Mutations in a nanobody directed at archaeal ribosomal protein eS24

The target is eS24, a protein of the small ribosomal subunit, from a Candidatus Bathyarchaeota archaeon. The binding site lies mostly on its strands, where hydrophobic side chains sit among polar and charged ones, and extends into an adjoining loop. Nothing here is measured: structures and effects on binding are all computed.

Target sequence, possibly a single domain: MRWLALKINVISNKRNELLKRNEVIFSISHNGSPTPSRIEVRREIARILKVDAERVYIRKIESVTGAAASIGEAHIYDSQDQAEIIEPEHIIRRNTQQNKGG

Starting nanobody, 124 residues: QVQLVESVGGLVQPGDSLRLSCAASGPISDIHIIAWFRQVPGKEREFVSHIVGRRFTRYADSVEGRFTISRDSAKRTVYLQMNTLAPEDTAAYYCAAISIFDIPDPEGIEYDSWGQGTLVTVSS

A model of the two together, with the target as the first chain:
């Protein structure tokens, strides 16, 4: 267990059989911590749902005004190959650790 | 304590549209999930749609593409726009609310505030 682990709750998990993915809405409780990075959220969602991180793509995270919380959306594909077919390239790039400098 | 009031429903013809509203008499903010459910007498209440925060929406498969949920934070109101109504949409419609902080289990959201319900009838 990490000392300052993120508190993420899955609010909704809808199966999309046509696109072979699950579509998740989640919340993040910050409790005095900064808004977590997209990479941190990706890893934690993967851990919670017990899936490989390369299957998880964070789409959007919005802070909740006046609360130490955020709400977000993620797509969890059945495979990385399926994600590469469907998910926009810029979303894939922001969810991977392969960033070219600047 | 949030009290919820649905707008008056109605009797409509197949293919018609109808917009329901759910007005809150207490504080509702971006931390609330607002949902619509419907129930045909003798059957289980079924999920129709919810909105989480300002814009994260989900729909039951049976209504996706025909129904749209939206909210107006200034008026403390959530709307359900129901297009292309069919007799199968006949039901009592209820709105419900819960804070995102009060959700213990994602598979079993138990909303803690409910409206009284409003009847929508689509003639056959």

Numbering is sequential along each chain and follows no antibody scheme. On the target, Ile11, Ile25 and Ile71 form a hydrophobic patch, with Ser12 and Lys14 toward one side and Lys60 and Glu62 toward another. All mutations are in the binder, and each candidate is compared with the template, the best design up to that point.

Candidate 1. It is through Val52Leu + Phe56Asn + Ile109Val that the binder is modified, and its predicted affinity falls steeply. In the template, Val52 touches all three isoleucines of the target patch and Ile109 touches target Ile11. Phe56 lies across target Ile25, Lys60, Glu62, Ile71, Gly72 and Glu73. The candidate cannot be placed reliably on the target. Losing the ring is a plausible cause, but the three effects cannot be separated.

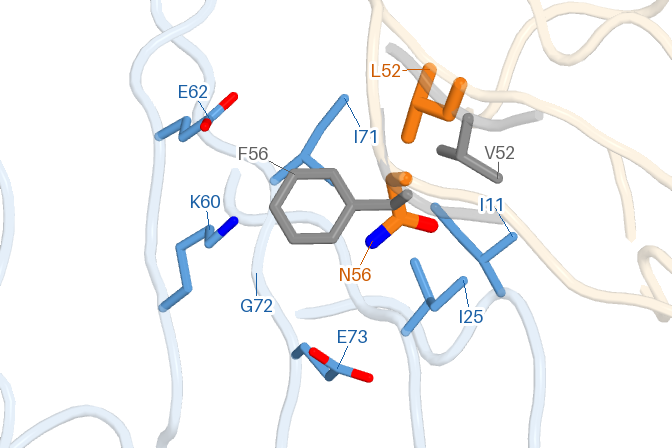
Phe56Asn and Val52Leu laid onto the template's pose near target Ile11, Ile25 and Ile71, with old side chains gray, new ones orange and target residues blue. Each close-up shows one of several predicted models, with close polar atoms joined by dashes; the text follows the consensus of the predictions, so the two can differ.

Candidate 2. If the binder carries Phe56Lys, it is expected to bind much less strongly. Again no dependable binding position emerges, this time from a single mutation. Lysine might seem to suit target Glu62 and Glu73, but a flexible, charged chain probably cannot replace a flat ring over target Ile25 and Ile71.

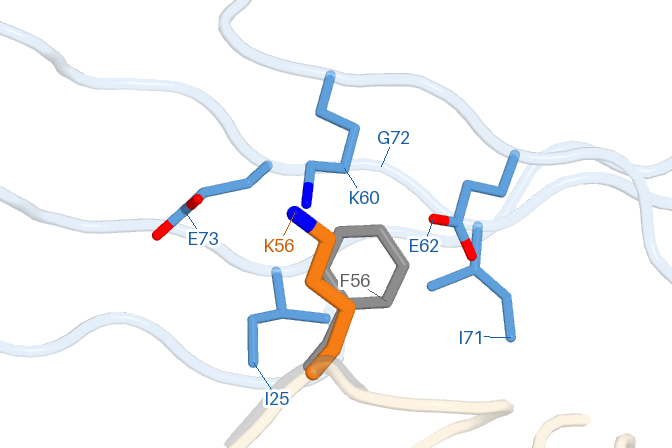
Phe56Lys laid onto the template's pose, with target Ile25, Glu62, Ile71 and Glu73.

Candidate 3. Arg58Asn + Ile100Tyr is modelled as far looser than the template. Arg58 originally rests against target Ser12 and Lys14, and Ile100 against target Ile71. The candidate's placement is too uncertain to show whether the shorter residue at 58 or the bulkier one at 100 is responsible.

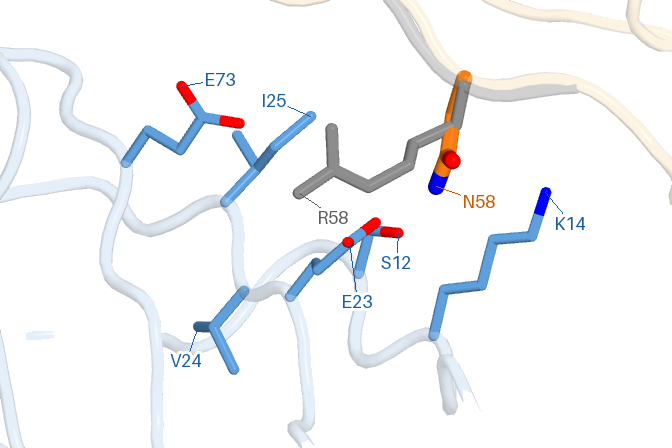
Arg58Asn laid onto the template's pose, with target Ser12, Lys14 and Glu23.

Candidate 4. With Arg58His, predicted affinity rises. Histidine keeps the contacts with target Ser12 and Lys14 and also reaches Glu23 and Ile25. It hydrogen-bonds to Ser12 and to the Glu23 backbone, while binder His50 gains its own hydrogen bond to Ser12. The compact polar ring appears to let both histidines engage this serine. The candidate becomes the template.

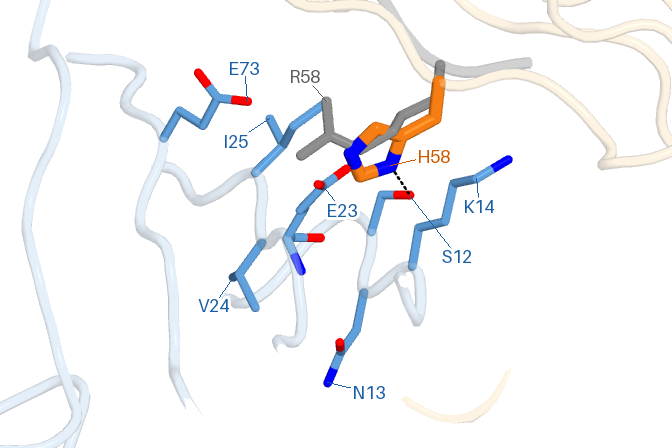
Arg58His with target Ser12, Lys14, Glu23 and Ile25.

Candidate 5. If the binder carries Arg55Tyr + His58Arg + Ile103Val, it is expected to bind less strongly. Tyr55 only grazes target Glu62, with which Arg55 forms a salt bridge. Arg58 keeps the hydrogen bond to the target Glu23 backbone and pairs with Glu73, but the bonds from positions 50 and 58 to target Ser12 disappear. Val103 trades contact with target Ile11 for a backbone hydrogen bond to Asn9. The Ser12 loss, which reverses the preceding gain, is a likely contributor.

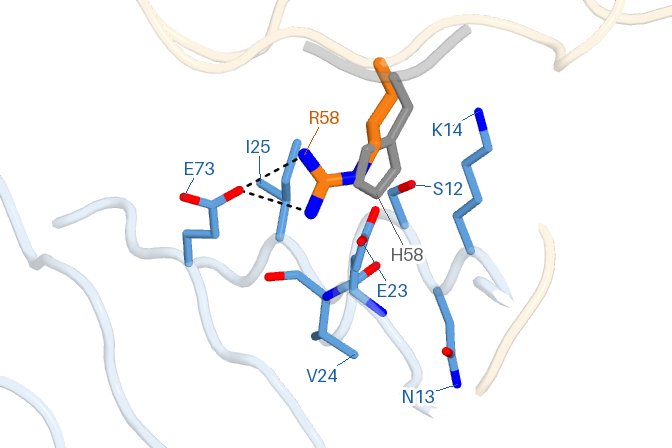
His58Arg with target Ser12, Glu23 and Glu73.

Candidate 6. Ile31Ala + Glu110Gln is modelled as tighter than the template. Alanine retains little of the contact that Ile31 makes with Val64 in the target loop, and position 110 has no lasting contact before or after. The contacts do not explain the gain. Both mutations are carried forward.

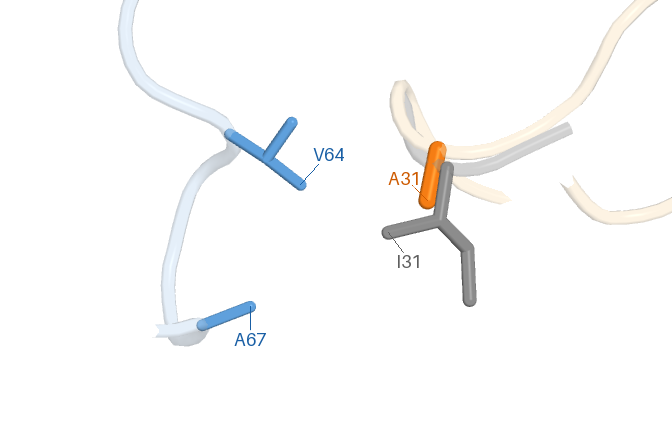
Ile31Ala with target Val64 and Ala67.

Candidate 7. The binder is modified by His58Phe, and its predicted affinity drops sharply. Phenylalanine still touches target Ser12 and Lys14, but loses Val24, Ile25 and the hydrogen bonds to Ser12 and Glu23. Binder His50 also releases Ser12, and Ile100 leaves target Ile71. A ring alone seems insufficient here without histidine's hydrogen-bonding nitrogens.

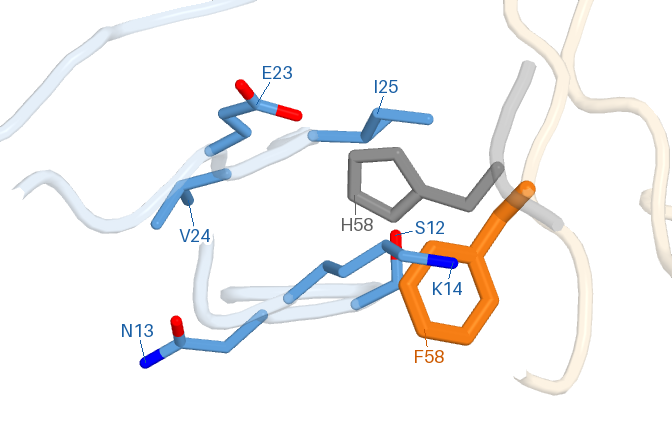
His58Phe with target Ser12, Lys14, Glu23 and Ile25.

Candidate 8. If His58Arg is made alone, the binder is expected to bind much less strongly. Arginine again bonds to the target Glu23 backbone and forms a salt bridge with Glu73. Positions 50 and 58 both lose their bonds to target Ser12, and binder Arg54 loses a salt bridge with target Glu62. The new charge pair apparently does not compensate.

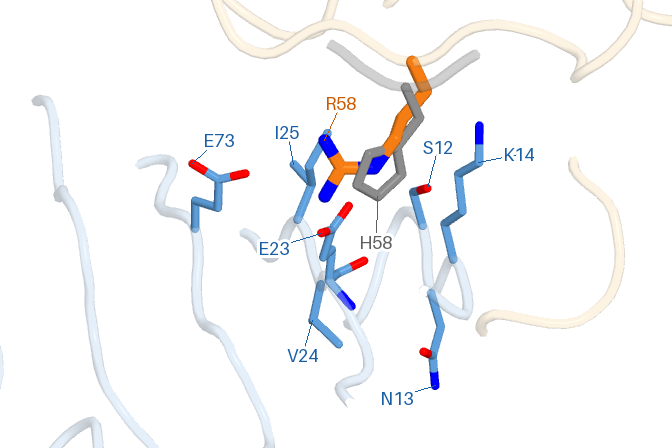
His58Arg with target Ser12, Glu23, Ile25 and Glu73.

Candidate 9. Thr57Ile + His58Arg + Pro104Glu is modelled as looser than the template. Position 57 only brushes target Ile25 with either side chain, and position 104 stays clear of the target. Arg58 repeats its exchange of target Ser12 for Glu73, and His50 again loses its bond. Binder Ile100 gains contact with target Ser27, but it is unclear why the penalty is smaller than with His58Arg alone.

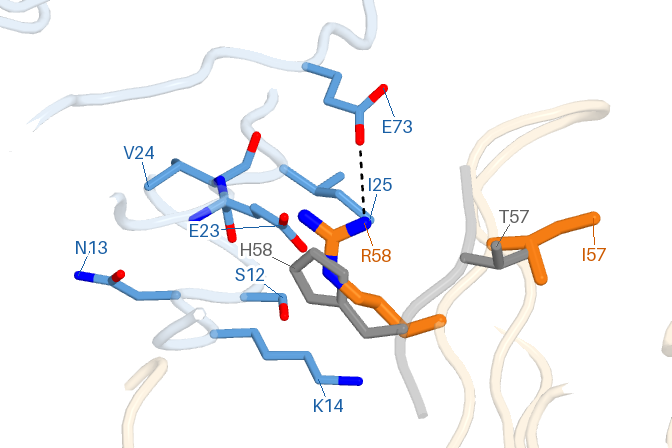
His58Arg and Thr57Ile with target Ser12, Ile25 and Glu73.

Candidate 10. With Pro104Gly, predicted affinity holds steady. Neither residue makes a persistent target contact, and the extra backbone freedom of glycine seems to matter little at this point in CDR3. The template keeps proline.

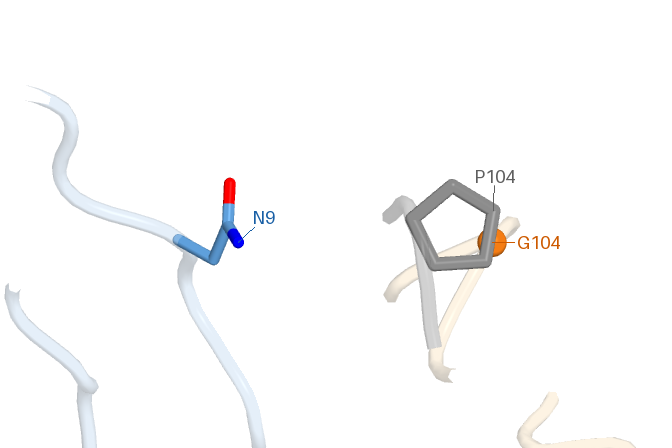
Pro104Gly with target Asn9.

Candidate 11. If the binder carries Arg55Val + Asp105Glu, it is expected to bind about as strongly. Valine gives up the salt bridge with target Glu62 and rests against Lys60, removing a close approach of two positive charges. These effects may cancel. Glu105 loses the marginal contact of Asp105 with target Asn9. Neither mutation is kept.

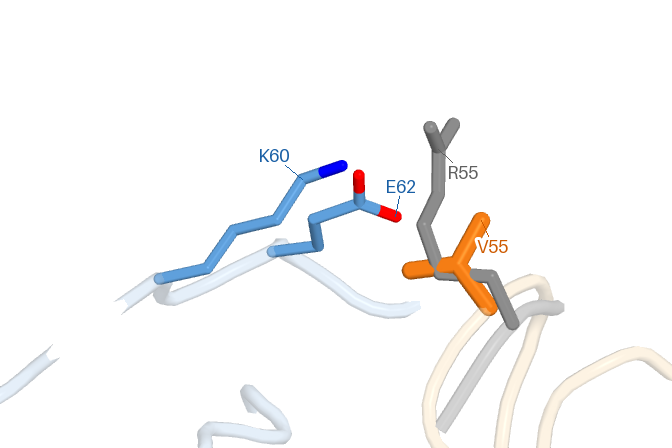
Arg55Val with target Lys60 and Glu62.

Candidate 12. Asp30Gln + Phe56Asp + Pro106Tyr is modelled as far looser than the template, and no reliable complex is obtained. In the template, Asp30 hydrogen-bonds to the side chain and backbone of target Thr65, while Pro106 has no stable contact. Asp56 would put a negative charge near target Glu62 and Glu73 and uncover the hydrophobic patch. That fits the earlier results at 56, although the other mutations may contribute.

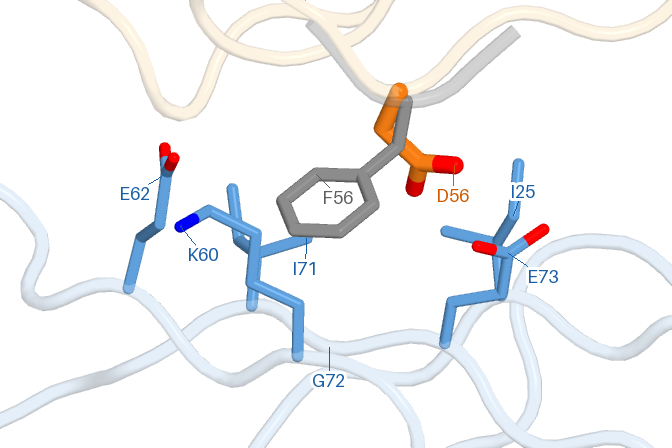
Phe56Asp laid onto the template's pose, with target Ile25, Glu62, Ile71 and Glu73.

Candidate 13. It is through Arg55Gly + Thr57Leu + Asp105Met that the binder is modified, and its predicted affinity falls. Gly55 loses the salt bridge with target Glu62 and, unlike valine, scarcely reaches Lys60. Leu57 remains marginal to target Ile25, and Met105 loses the faint contact with target Asn9. Removing the side chain at 55 may leave nothing to offset the lost bridge, but that mutation is not isolated.

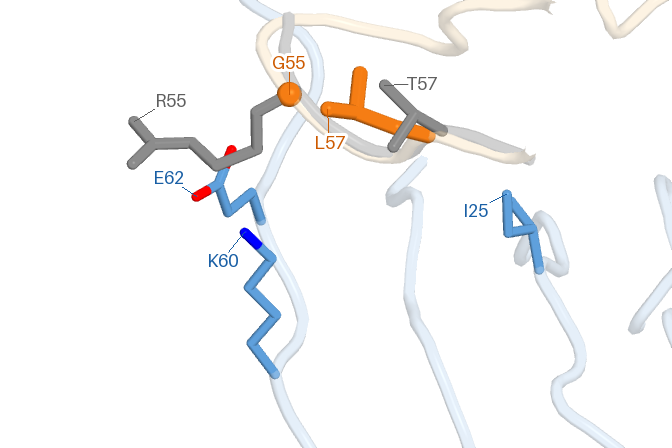
Arg55Gly and Thr57Leu with target Ile25, Lys60 and Glu62.

Candidate 14. If the binder carries His50Tyr, it is expected to bind much less strongly. Tyrosine preserves the hydrogen bond to target Ser12, but His58 loses all contact with that serine, and Arg55 no longer lies against target Glu62. New contacts from binder Arg54 to Glu62 and Pro106 to target Ile11 do not make up the difference. The larger ring probably crowds its neighbor His58 away from the serine.

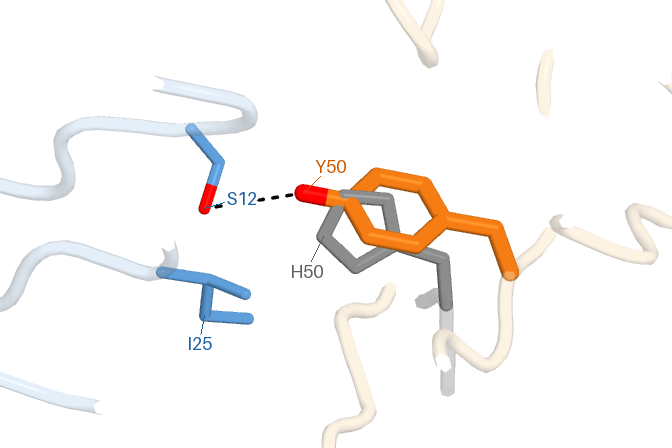
His50Tyr with target Ser12 and Ile25.

Candidate 15. Ile33Thr + Phe56Ile + Tyr59Trp is modelled as far looser than the template. Thr33 loses a slight contact with target Ile11, while Trp59 keeps the backbone hydrogen bond to target Lys14. Ile56 covers most of the surface under Phe56 but misses target Glu62. Binder His50 loses Ser12, and the Arg54 salt bridge to Glu62 gives way to a backbone hydrogen bond. Hydrophobicity alone may not suffice at 56, though the blame cannot be assigned to one mutation.

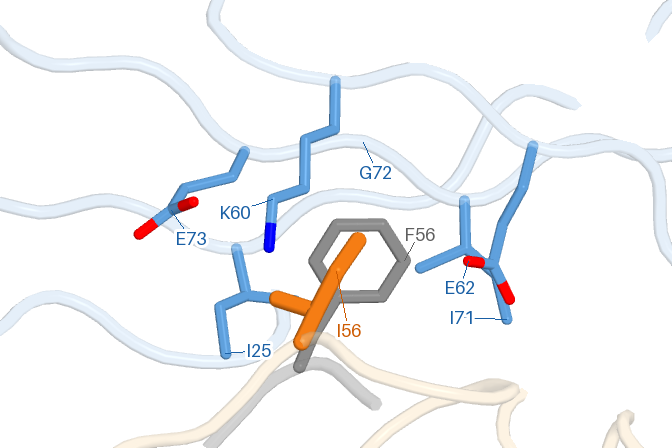
Phe56Ile with target Ile25, Lys60, Glu62 and Ile71.

Candidate 16. With Val52Ile + Ile100Val + Ile103Phe, predicted affinity falls steeply. Ile52 loses target Ile71, and Phe103 moves from target Ile11 to Asn9. Val100 keeps its contacts and adds target Ser27. Both binder histidines lose their hydrogen bonds to target Ser12, which suggests that reshaping the side chains over the hydrophobic patch disturbs the polar contacts beside it.

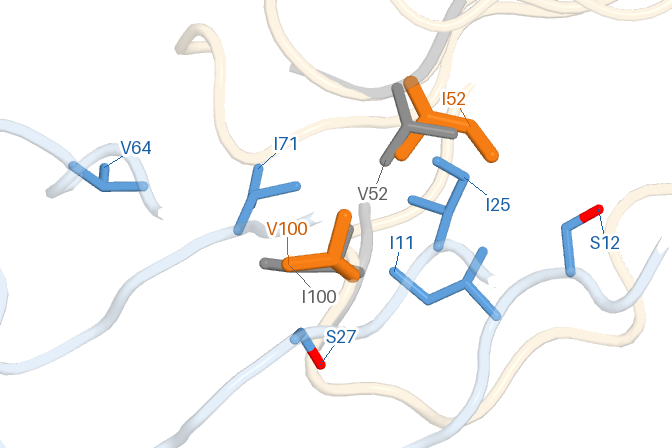
Ile100Val and Val52Ile with target Ile11, Ile25, Ser27 and Ile71.

Candidate 17. If the binder carries Ile34Met + Ile98Gly + Ile103Val, it is expected to bind more strongly. Positions 34 and 98 have no lasting target contact in either form. Val103 stays against target Ile11, and binder Ile109 now joins it there. CDR3 may settle better against this strand, but no single mutation can be credited. All three enter the template.

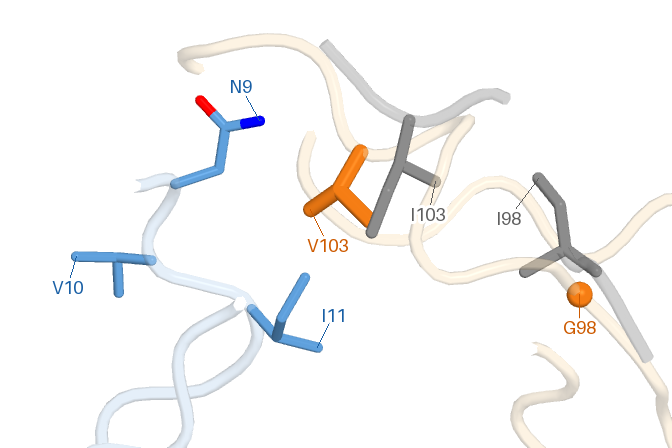
Ile103Val and Ile98Gly with target Asn9, Val10 and Ile11.

Candidate 18. His58Arg on the new template is modelled as far looser. The salt bridge to target Glu73 returns, and binder Ile100 gains a backbone hydrogen bond to target Asn9, but positions 50 and 58 again lose their bonds to target Ser12. The preference for histidine thus survives the changes elsewhere.

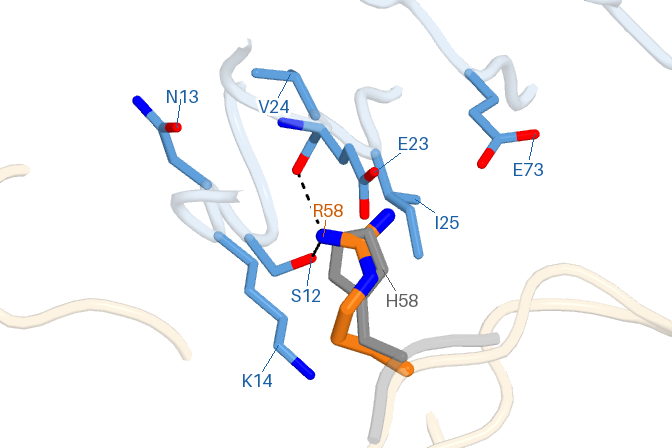
His58Arg with target Ser12, Lys14, Glu23 and Glu73.

Candidate 19. The binder is modified by Arg55Asp, and its predicted affinity is essentially unchanged. Arginine pairs with target Glu62, whereas aspartate pairs with Lys60 and sits near the like charge of Glu62. With opposite charges side by side on the target, either sign apparently finds a partner. Arg55 is retained.

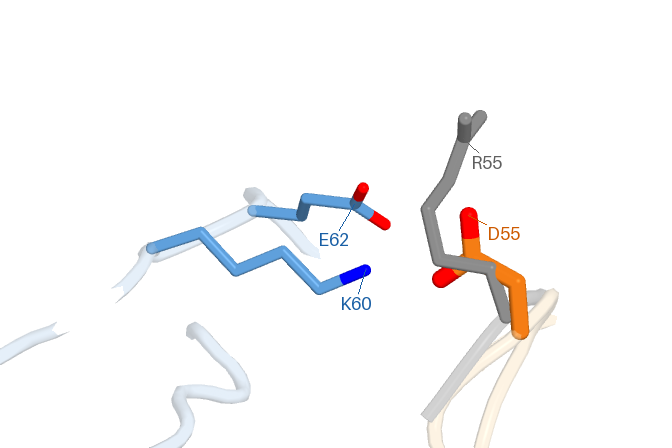
Arg55Asp with target Lys60 and Glu62.

The best design is candidate 17, which differs from the start by Ile31Ala + Ile34Met + Arg58His + Ile98Gly + Ile103Val + Glu110Gln. It is predicted to bind far more strongly than the starting nanobody, and its interface is modelled with confidence.

Final sequence: QVQLVESVGGLVQPGDSLRLSCAASGPISDAHIMAWFRQVPGKEREFVSHIVGRRFTHYADSVEGRFTISRDSAKRTVYLQMNTLAPEDTAAYYCAAGSIFDVPDPEGIQYDSWGQGTLVTVSS

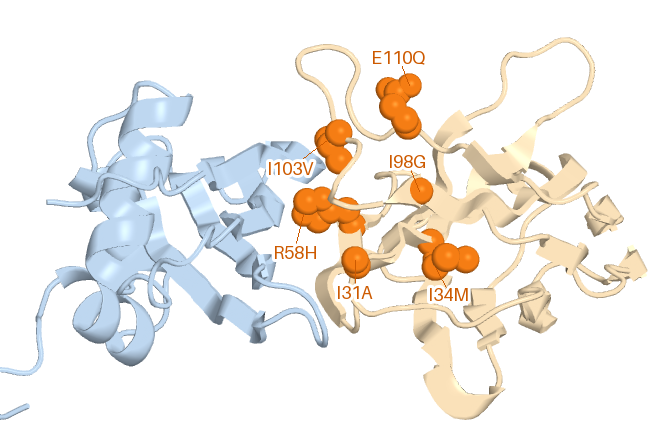
The whole final complex, with the target pale blue, the binder pale orange and side chains that differ from the start as orange spheres.

For this target, the predictions favor an interface built around CDR2. Binder Phe56 supplies a flat hydrophobic ring over target Ile25 and Ile71, and His50 and His58 both hydrogen-bond to target Ser12. Modest aliphatic side chains at binder positions 52, 100, 103 and 109 cover the hydrophobic patch, with Phe101 against target Ala69. At the margins, binder Asp30 bonds to target Thr65, while the Tyr59 backbone, Asp61 and Glu64 hold target Lys14, although these contacts are not tested in isolation. Binder position 55 accepts either charge, and position 104 tolerates glycine.

The predictions disfavor replacing the ring at 56, enlarging His50 to tyrosine, and putting arginine or phenylalanine at 58. Combinations that add bulk over the hydrophobic patch also fare poorly. Above all, they argue against giving up the paired hydrogen bonds to target Ser12, even in exchange for a new salt bridge.